Substitutions in a minibinder for a Streptococcus N-acetyltransferase domain protein

The target is an N-acetyltransferase domain-containing protein from Streptococcus.

Target sequence: MIDQLSKYYSCRILTEKDIPSILSLYESNPLYFQHCPPEPNFATVKEDMLCLPEGKAKADKFFVGFWNGSDLVAVMDFVYAYPDEETVFIGLFMVDQAYQRKGIGSHIVTEALAYFAKNFRKARLAYVKGNPQSQHFWEKQGFKSIGCEVKQELYTVVIAEQSLED

Starting binder sequence: MRITTRRLRFRGREVVVELNSGSNPDEPRYMIIYLDGDEVVVRRNLSREEAEELRRILEDEGRLRLLLSYYLVFLKRYF

Predicted structure:
């Protein structure tokens, strides 16, 4: 039940009518897209919302908004049981610039990981190598590199993981 | 050393997967994926269990293609 993902924010799956809000949130994070081009637009947001890994169904993918009233505070994209049955893969986490540097991102991730722990043994993600803000954020959340690097055209990502078991 | 290598065409490109699953505890265990001759994925410090599972995946064409979709399509983010 996605509405149980956070006790402090209203959580729901985002749909096409939310794209203007999602795009505004993306645009509030220009440094992210400098590390991960291209610049955001309506089509790239829609692609992010709809993209399914091979072998997964729509029911396995979640593109979720965290709301404070009418304000979209954060977005989290994740896929259940990917790349294996024990893992949830977090594909994107982004906080609106107005809510950054207030511990809100850390709080949201903490709640999400506790929720994921009910059904998954690990959480996995990728962050851009050489982006110290991303690396510091995820390491502070307890993620550690698994020794895996994947070269993109303009950057390299590090795969990081956290056990969700006590 | 226990090295398993697979060479195949994937989405119109040549892929080589090299897995060293090790034959004793002291040996490094790793996987490297090459795309058209370029090293694009390196996964070091595999546990014995991880390396053995990867070895089984490399022997199953369908599972190998899903593994390549993970590393080369999903993680490379050509969306």
């Amino acid at each position: 039940m996605i509405d149980q993902l956070s006790k402090y924010y209203s959580c729901r799956i985002l749909t096409e009518k939310d794209i203007p809000s999602i795009l505004s949130l993306y645009e509030s994070n220009p440094l992210y897209f400098q590390h991960c081009p291209p610049e955001p637009n309506f089509a790239t947001v829609k692609e992010d919302m709809l993209c399914l890994p091979e072998g997964k169904a729509k029911a396995d993918k979640f593109f979720v908004g965290f709301w404070n009233g009418s304000d979209l505070v954060a977005v989290m994209d994740f896929v259940y049981a990917y790349p294996d049955e024990e893992t949830v893969f977090i594909g994107l986490f982004m906080v609106d610039q107005a809510y950054q540097r207030k511990g809100i991102g850390s709080h949201i991730v903490t709640e999400a990981l506790a929720y994921f722990a009910k059904n998954f043994r690990k959480a996995r993600l990728a962050y851009v190598k050489g982006n110290p803000q991303s690396q510091h954020f995820w390491e502070k959340q307890g993620f550690k590199s698994i020794g895996c690097e994947v070269k993109q055209e303009l950057y390299t990502v590090v795969i990081a993981e956290q056990s969700l078991e006590d | 050393m226990r090295i398993t290598t697979r060479r195949l065409r994937f989405r119109g490109r040549e892929v080589v997967v090299e897995l060293n699953s090790g034959s004793n505890p002291d040996e490094p265990r790793y996987m490297i994926i090459y795309l058209d001759g370029d090293e694009v994925v390196v996964r070091r410090n595999l546990s014995r269990e991880e390396a053995e599972e990867l070895r089984r995946i490399l022997e199953d064409e369908g599972r190998l293609r899903l593994l390549l979709s993970y590393y080369l399509v999903f993680l490379k983010r050509y969306f």

None of these binders has been made or tested; all structures and effects on binding are predictions.

Design 1. Is F74V/Y78I expected to increase the starting binder's affinity for the target?

Result: No; a large decrease is expected. In the binder's second helix, Phe74 rests against target Pro53, Tyr82 and Phe89, whereas the smaller valine reaches only Pro53. Binder loop residue Ile78 finds target Tyr32, Gly91 and Ala126 as the pose shifts, but this apparently cannot compensate. The starting binder remains the current lead.

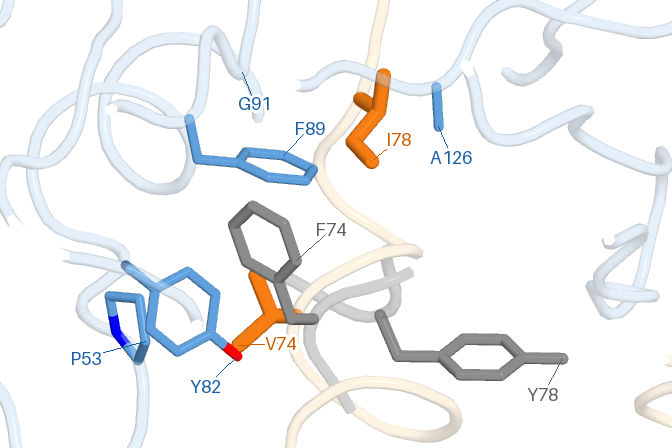
Y78I and F74V near target Pro53, Tyr82, Phe89 and Ala126, with the old binder laid onto the new pose, old side chains gray, new ones orange and target residues blue. The close-ups each come from a single predicted structure, whose polar contacts are dashed; only those that persist from model to model count as bonds in the text.

Design 2. Does L66F/Y70S reduce the binder's predicted affinity?

Result: Yes, sharply. On the same helix, binder Tyr70 lies against target Tyr82, Pro83 and Phe89 and hydrogen bonds to Arg124. Serine makes only a backbone hydrogen bond to Tyr82. Binder position 66 also loses its contact with target Glu54, so either substitution could be responsible.

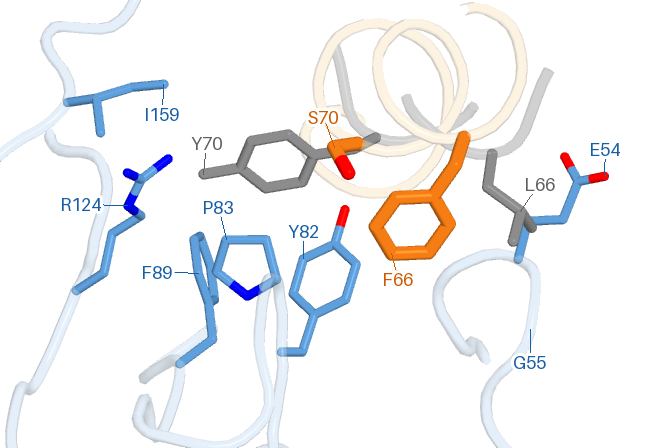
Y70S and L66F, with target Glu54, Tyr82, Pro83, Phe89 and Arg124.

Design 3. What is R43L/S69R predicted to do to binding?

Result: It greatly impairs predicted binding. Beforehand, Arg43 on the binder's fourth strand touches target Cys148, and binder Ser69 hydrogen bonds to target Glu54. The variant cannot be placed reliably on the target, so there are no new contacts to explain the loss.

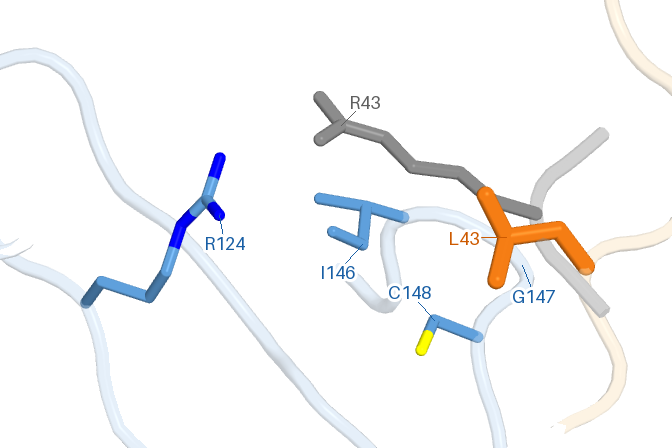
R43L, with target Arg124, Ile146, Gly147 and Cys148.

Design 4. If R43W is made, would you expect a stronger or weaker binder?

Result: Stronger, by prediction. Binder Arg43 holds a positive charge near target Arg124, which is also positive. Tryptophan removes that charge, spreads over target Ile146, Gly147 and Cys148, and hydrogen bonds to the Ile146 backbone. Less repulsion and broader packing probably both help. This design becomes the current lead.

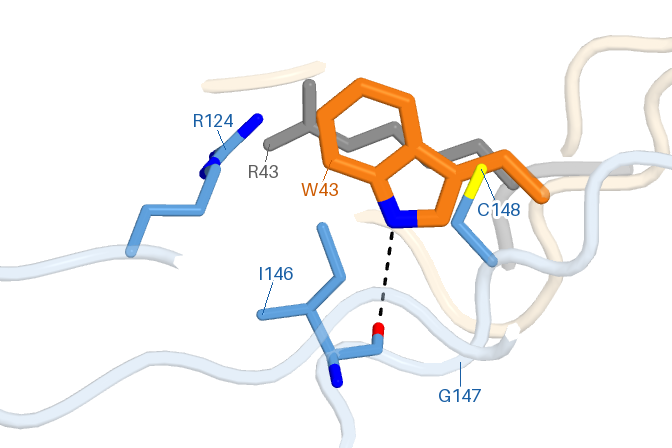
R43W, with target Arg124, Ile146, Gly147 and Cys148.

Design 5. Is the R77K variant predicted to improve on the current lead?

Result: No, the two are roughly equal, and the lead is unchanged. Binder loop residue Arg77 forms a salt bridge with target Asp48, while lysine only grazes target Cys51. That bridge seems to add little, as is common where water competes for charged groups.

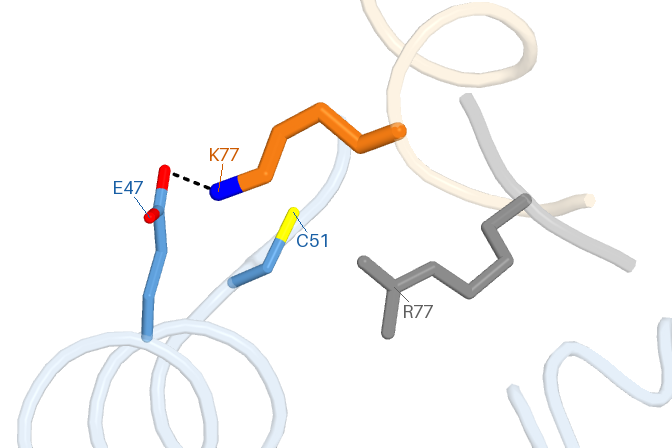
R77K near target Glu47 and Cys51, with the old binder overlaid on the new pose.

Design 6. Is W43Y/Y78R expected to increase affinity?

Result: No; essentially no change is expected, so neither substitution is kept. Binder Tyr43 still covers target Ile146 and Cys148, though without tryptophan's hydrogen bond. Binder position 78 trades packing against target Ala126 for several glancing contacts. Another aromatic ring may therefore serve at 43, although the two effects could be cancelling.

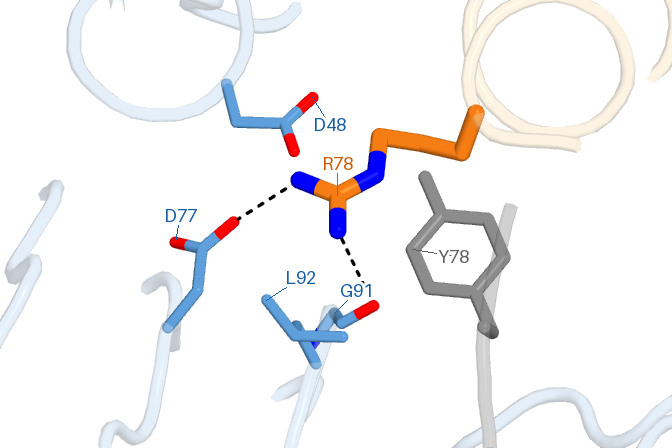
Y78R near target Asp48, Asp77, Gly91 and Leu92, with the old binder overlaid on the new pose.

Design 7. Does F74Y/K76Q/F79K reduce the predicted affinity?

Result: No, it raises it. Binder Tyr74 keeps the old ring's contacts and adds target Cys51. Binder Gln76 exchanges a backbone hydrogen bond to target Tyr155 for a bond to the Lys151 backbone and contact with Gln152. At the binder's terminus, Lys79 stays on target Tyr32, leaves Leu92 for Cys36 and pairs its charge with Asp48. No single substitution can be credited, and all three join Trp43 in the current lead.

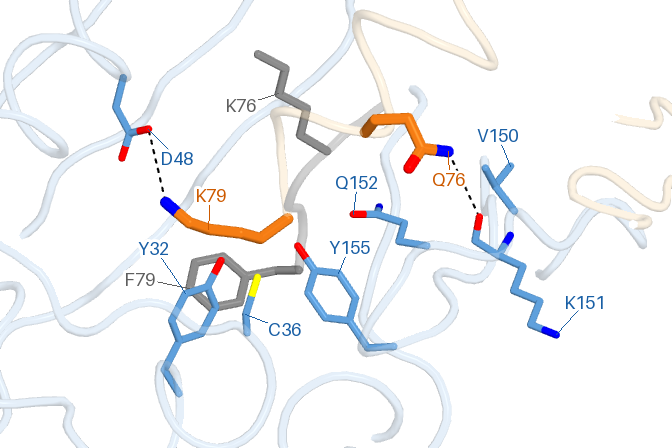
F79K and K76Q near target Tyr32, Asp48, Lys151 and Gln152, with the old binder overlaid on the new pose.

Design 8. What does L66R/Q76K/K79F do to modelled binding?

Result: It impairs it severely. Binder Arg66 loses leucine's contact with target Glu54, despite their opposite charges. Binder Lys76 drops the hydrogen bond to target Lys151, and binder Phe79 finds no lasting partner. With three losses together, their shares are unclear.

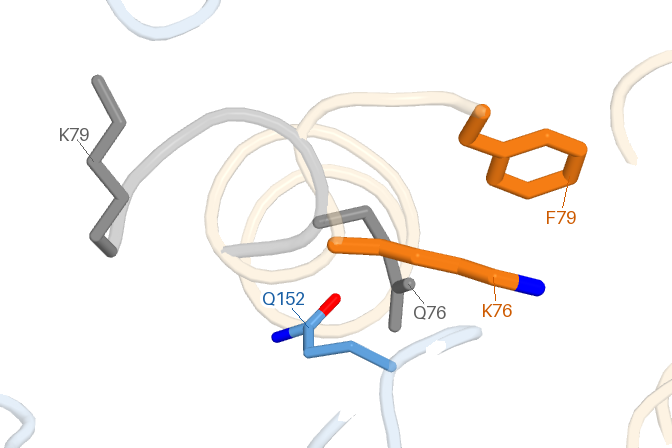
K79F and Q76K, with target Gln152 and the old binder overlaid on the new pose.

Design 9. Would you expect W43M/Y70F to give a stronger or weaker binder?

Result: Much weaker, by prediction. Binder Met43 touches only target Cys148. Binder Phe70 keeps the ring contacts but lacks the hydroxyl to bond with target Arg124. Both replacements are reasonable hydrophobic side chains, yet each removes a hydrogen bond, which plausibly contributes to the drop.

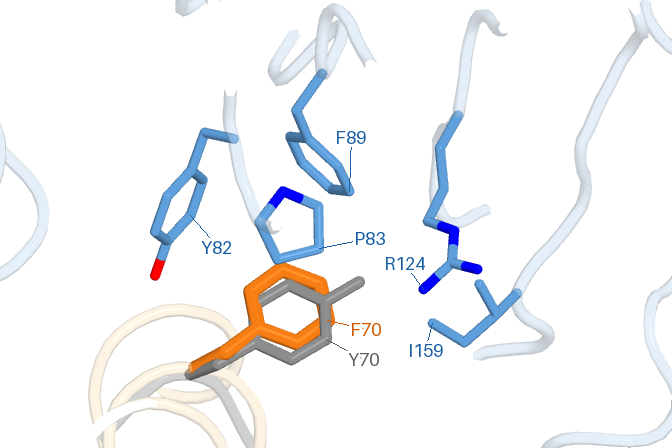
Y70F, with target Tyr82, Pro83, Phe89 and Arg124.

Design 10. Is V40A/S69A/Y74H predicted to be an improvement on the current lead?

Result: No, a large step backward. Binder Ala40 preserves the backbone pairing with target Lys151, but binder Ala69 has no hydroxyl for target Glu54. Binder His74 bonds to the Glu54 backbone and loses target Cys51 and Phe89. Its smaller, more polar ring may suit this hydrophobic patch poorly.

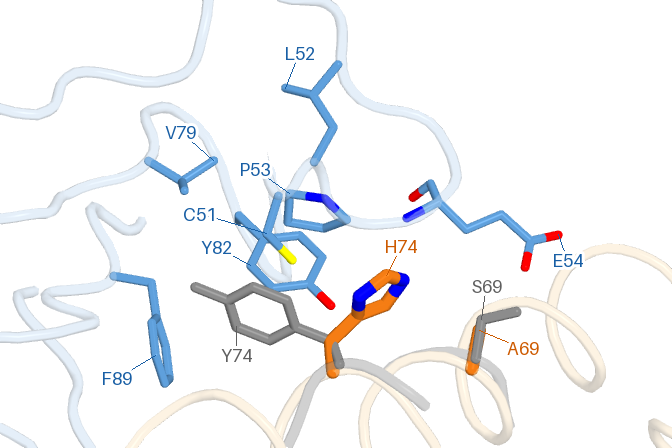
Y74H and S69A, with target Cys51, Pro53, Glu54, Tyr82 and Phe89.

Design 11. Is W43R/Y74F expected to increase the binder's affinity?

Result: No; a decrease is expected. Both binder positions revert to their starting residues. Arg43 again sits near the like charge of target Arg124, and binder Phe74 no longer reaches target Cys51. The bond from binder Ser69 to target Glu54 also disappears. The direction agrees with design 4.

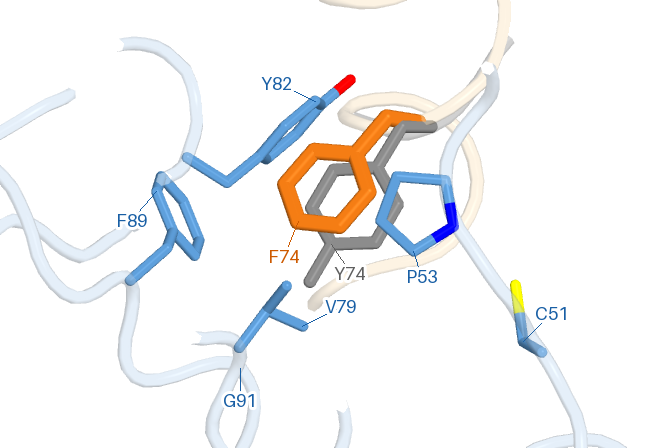
Y74F, with target Cys51, Pro53, Tyr82 and Phe89.

Design 12. Does V42Y/W43L/R44S lower the computed affinity?

Result: Yes, by a wide margin. Binder strand positions 42 and 44 keep their backbone bonds to target Glu149 and Gly147, and Ser44 adds another bond to Gly147. Binder Leu43 touches target Ile146 and Cys148 but loses tryptophan's hydrogen bond and Gly147 contact. That may matter, though these modest changes do not fully explain the fall.

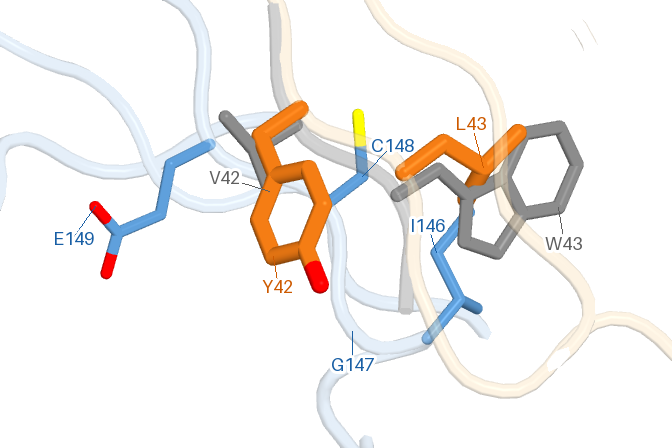
W43L and V42Y, with target Ile146 through Glu149.

Design 13. How is L75W/R77I/Y78N predicted to affect binding?

Result: It strongly impairs predicted binding. Binder Leu75 fits against target Phe89 and Val150. In a shifted pose, the bulkier tryptophan takes over target Pro53 and Tyr82 from binder Tyr74. Binder Ile77 reaches target Val157, and binder Asn78 bonds to the backbone of target Gly91, Phe93 and Ala126. These additions apparently do not repay the disturbed helix contacts.

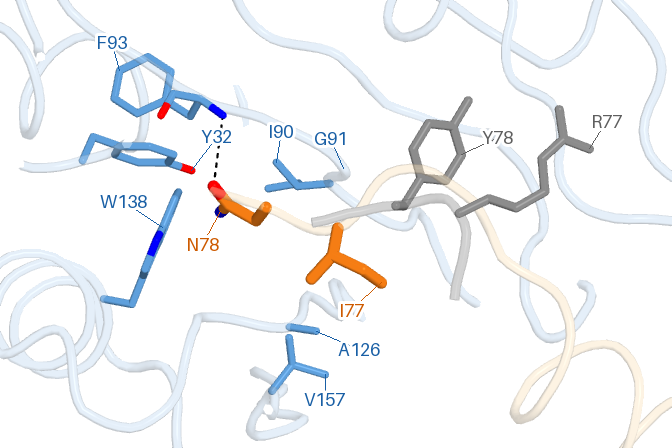
Y78N and R77I near target Gly91, Phe93, Ala126 and Val157, with the old binder overlaid on the new pose.

Design 14. With W43R/Y78F, would you expect stronger or weaker binding?

Result: Weaker binding is predicted. Binder Arg43 brings back the charge beside target Arg124. Binder Phe78 gives up target Cys51 and a hydrogen bond to target Asp77, settling instead against Phe89, Gly91 and Ala126. Design 4 makes the arginine a likely cause, leaving the effect of Phe78 uncertain.

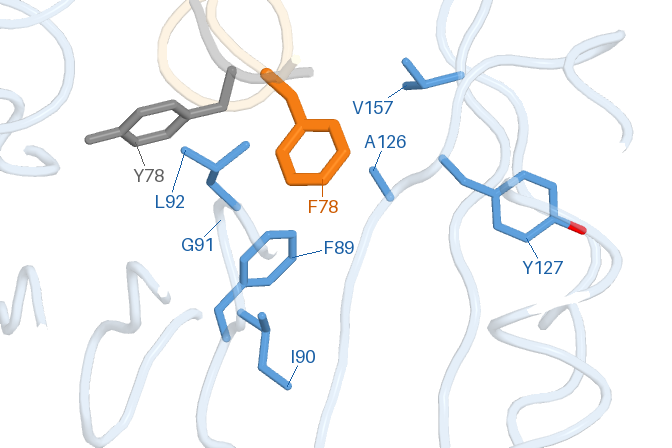
Y78F, with target Phe89, Gly91 and Ala126.

Design 15. Is Y70F/L75D/K79R predicted to improve on the current lead?

Result: No, it falls far behind. Binder Phe70 loses target Arg124 and Phe89. Binder Asp75 puts a charge where leucine met hydrophobic target Phe89 and Val150, which is probably costly. Binder Arg79, though still positive, does not retain the salt bridge to target Asp48.

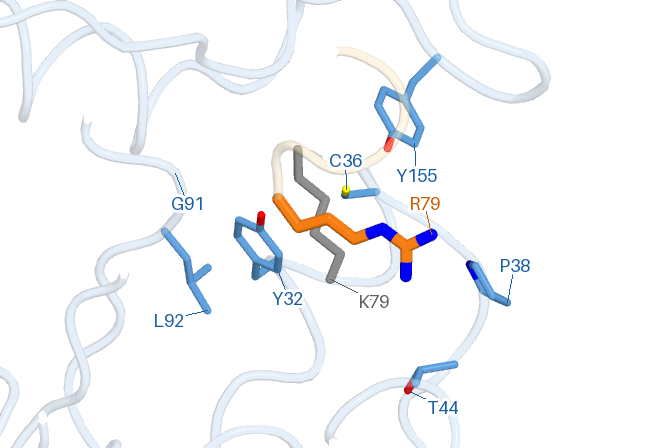
K79R, with target Tyr32, Cys36, Leu92 and Tyr155.

Design 16. Is Q76G/R77K expected to increase affinity for the target?

Result: Yes, an increase is expected. Binder Gly76 gives up the hydrogen bond to target Lys151, while binder Lys77 takes over the contact with target Gln152. Binder Tyr71 and Leu75 both gain target Ile159. Glycine's flexibility may let the helix end settle differently. R77K alone changes little in design 5, but on a different lead, so glycine cannot take sole credit. Both substitutions are kept.

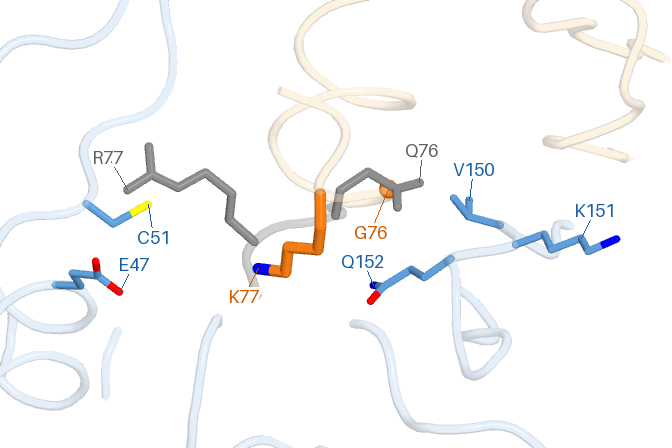
Q76G and R77K, with target Val150, Lys151 and Gln152.

Design 16 is the best overall. It carries R43W/F74Y/K76G/R77K/F79K, has a confidently modelled interface and is predicted to bind far better than the start.

Final binder sequence: MRITTRRLRFRGREVVVELNSGSNPDEPRYMIIYLDGDEVVVWRNLSREEAEELRRILEDEGRLRLLLSYYLVYLGKYK

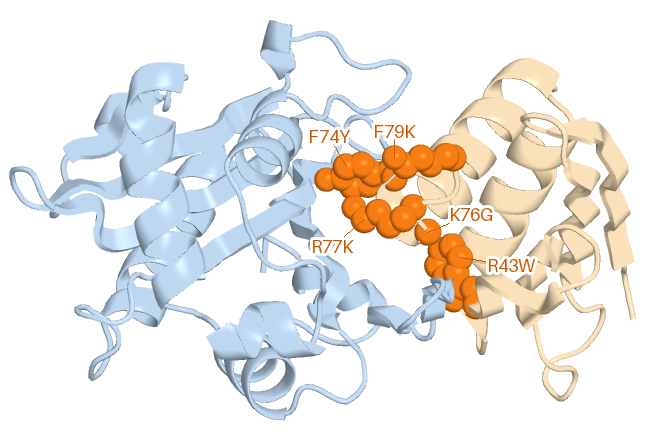
The whole final complex, with the target pale blue, the binder pale orange and side chains that differ from the start as orange spheres.

The predictions favor a binder that holds this target with both a strand and a helix. Binder positions 40, 42 and 44 pair through their backbones with target Lys151, Glu149 and Gly147. The clearest side chain preference is for tryptophan over arginine at binder position 43. Tyrosine may also serve there, but a positive charge near target Arg124 is best avoided.

On the binder's helix, the predictions favor Tyr70 for its ring and its bond to target Arg124, a large aromatic ring at 74, and the moderately sized, hydrophobic Leu75, all gathered around target Phe89. Binder Leu66 and Ser69 are worth keeping against target Glu54. Designs that shrink these rings, remove the hydroxyl at 69 or 70, or put bulk or charge at 75 fare poorly, although each carries other substitutions too. At the binder's end, Gly76 with Lys77 is favored and Lys79 belongs to a beneficial combination, but contacts there vary between designs and are a less certain guide.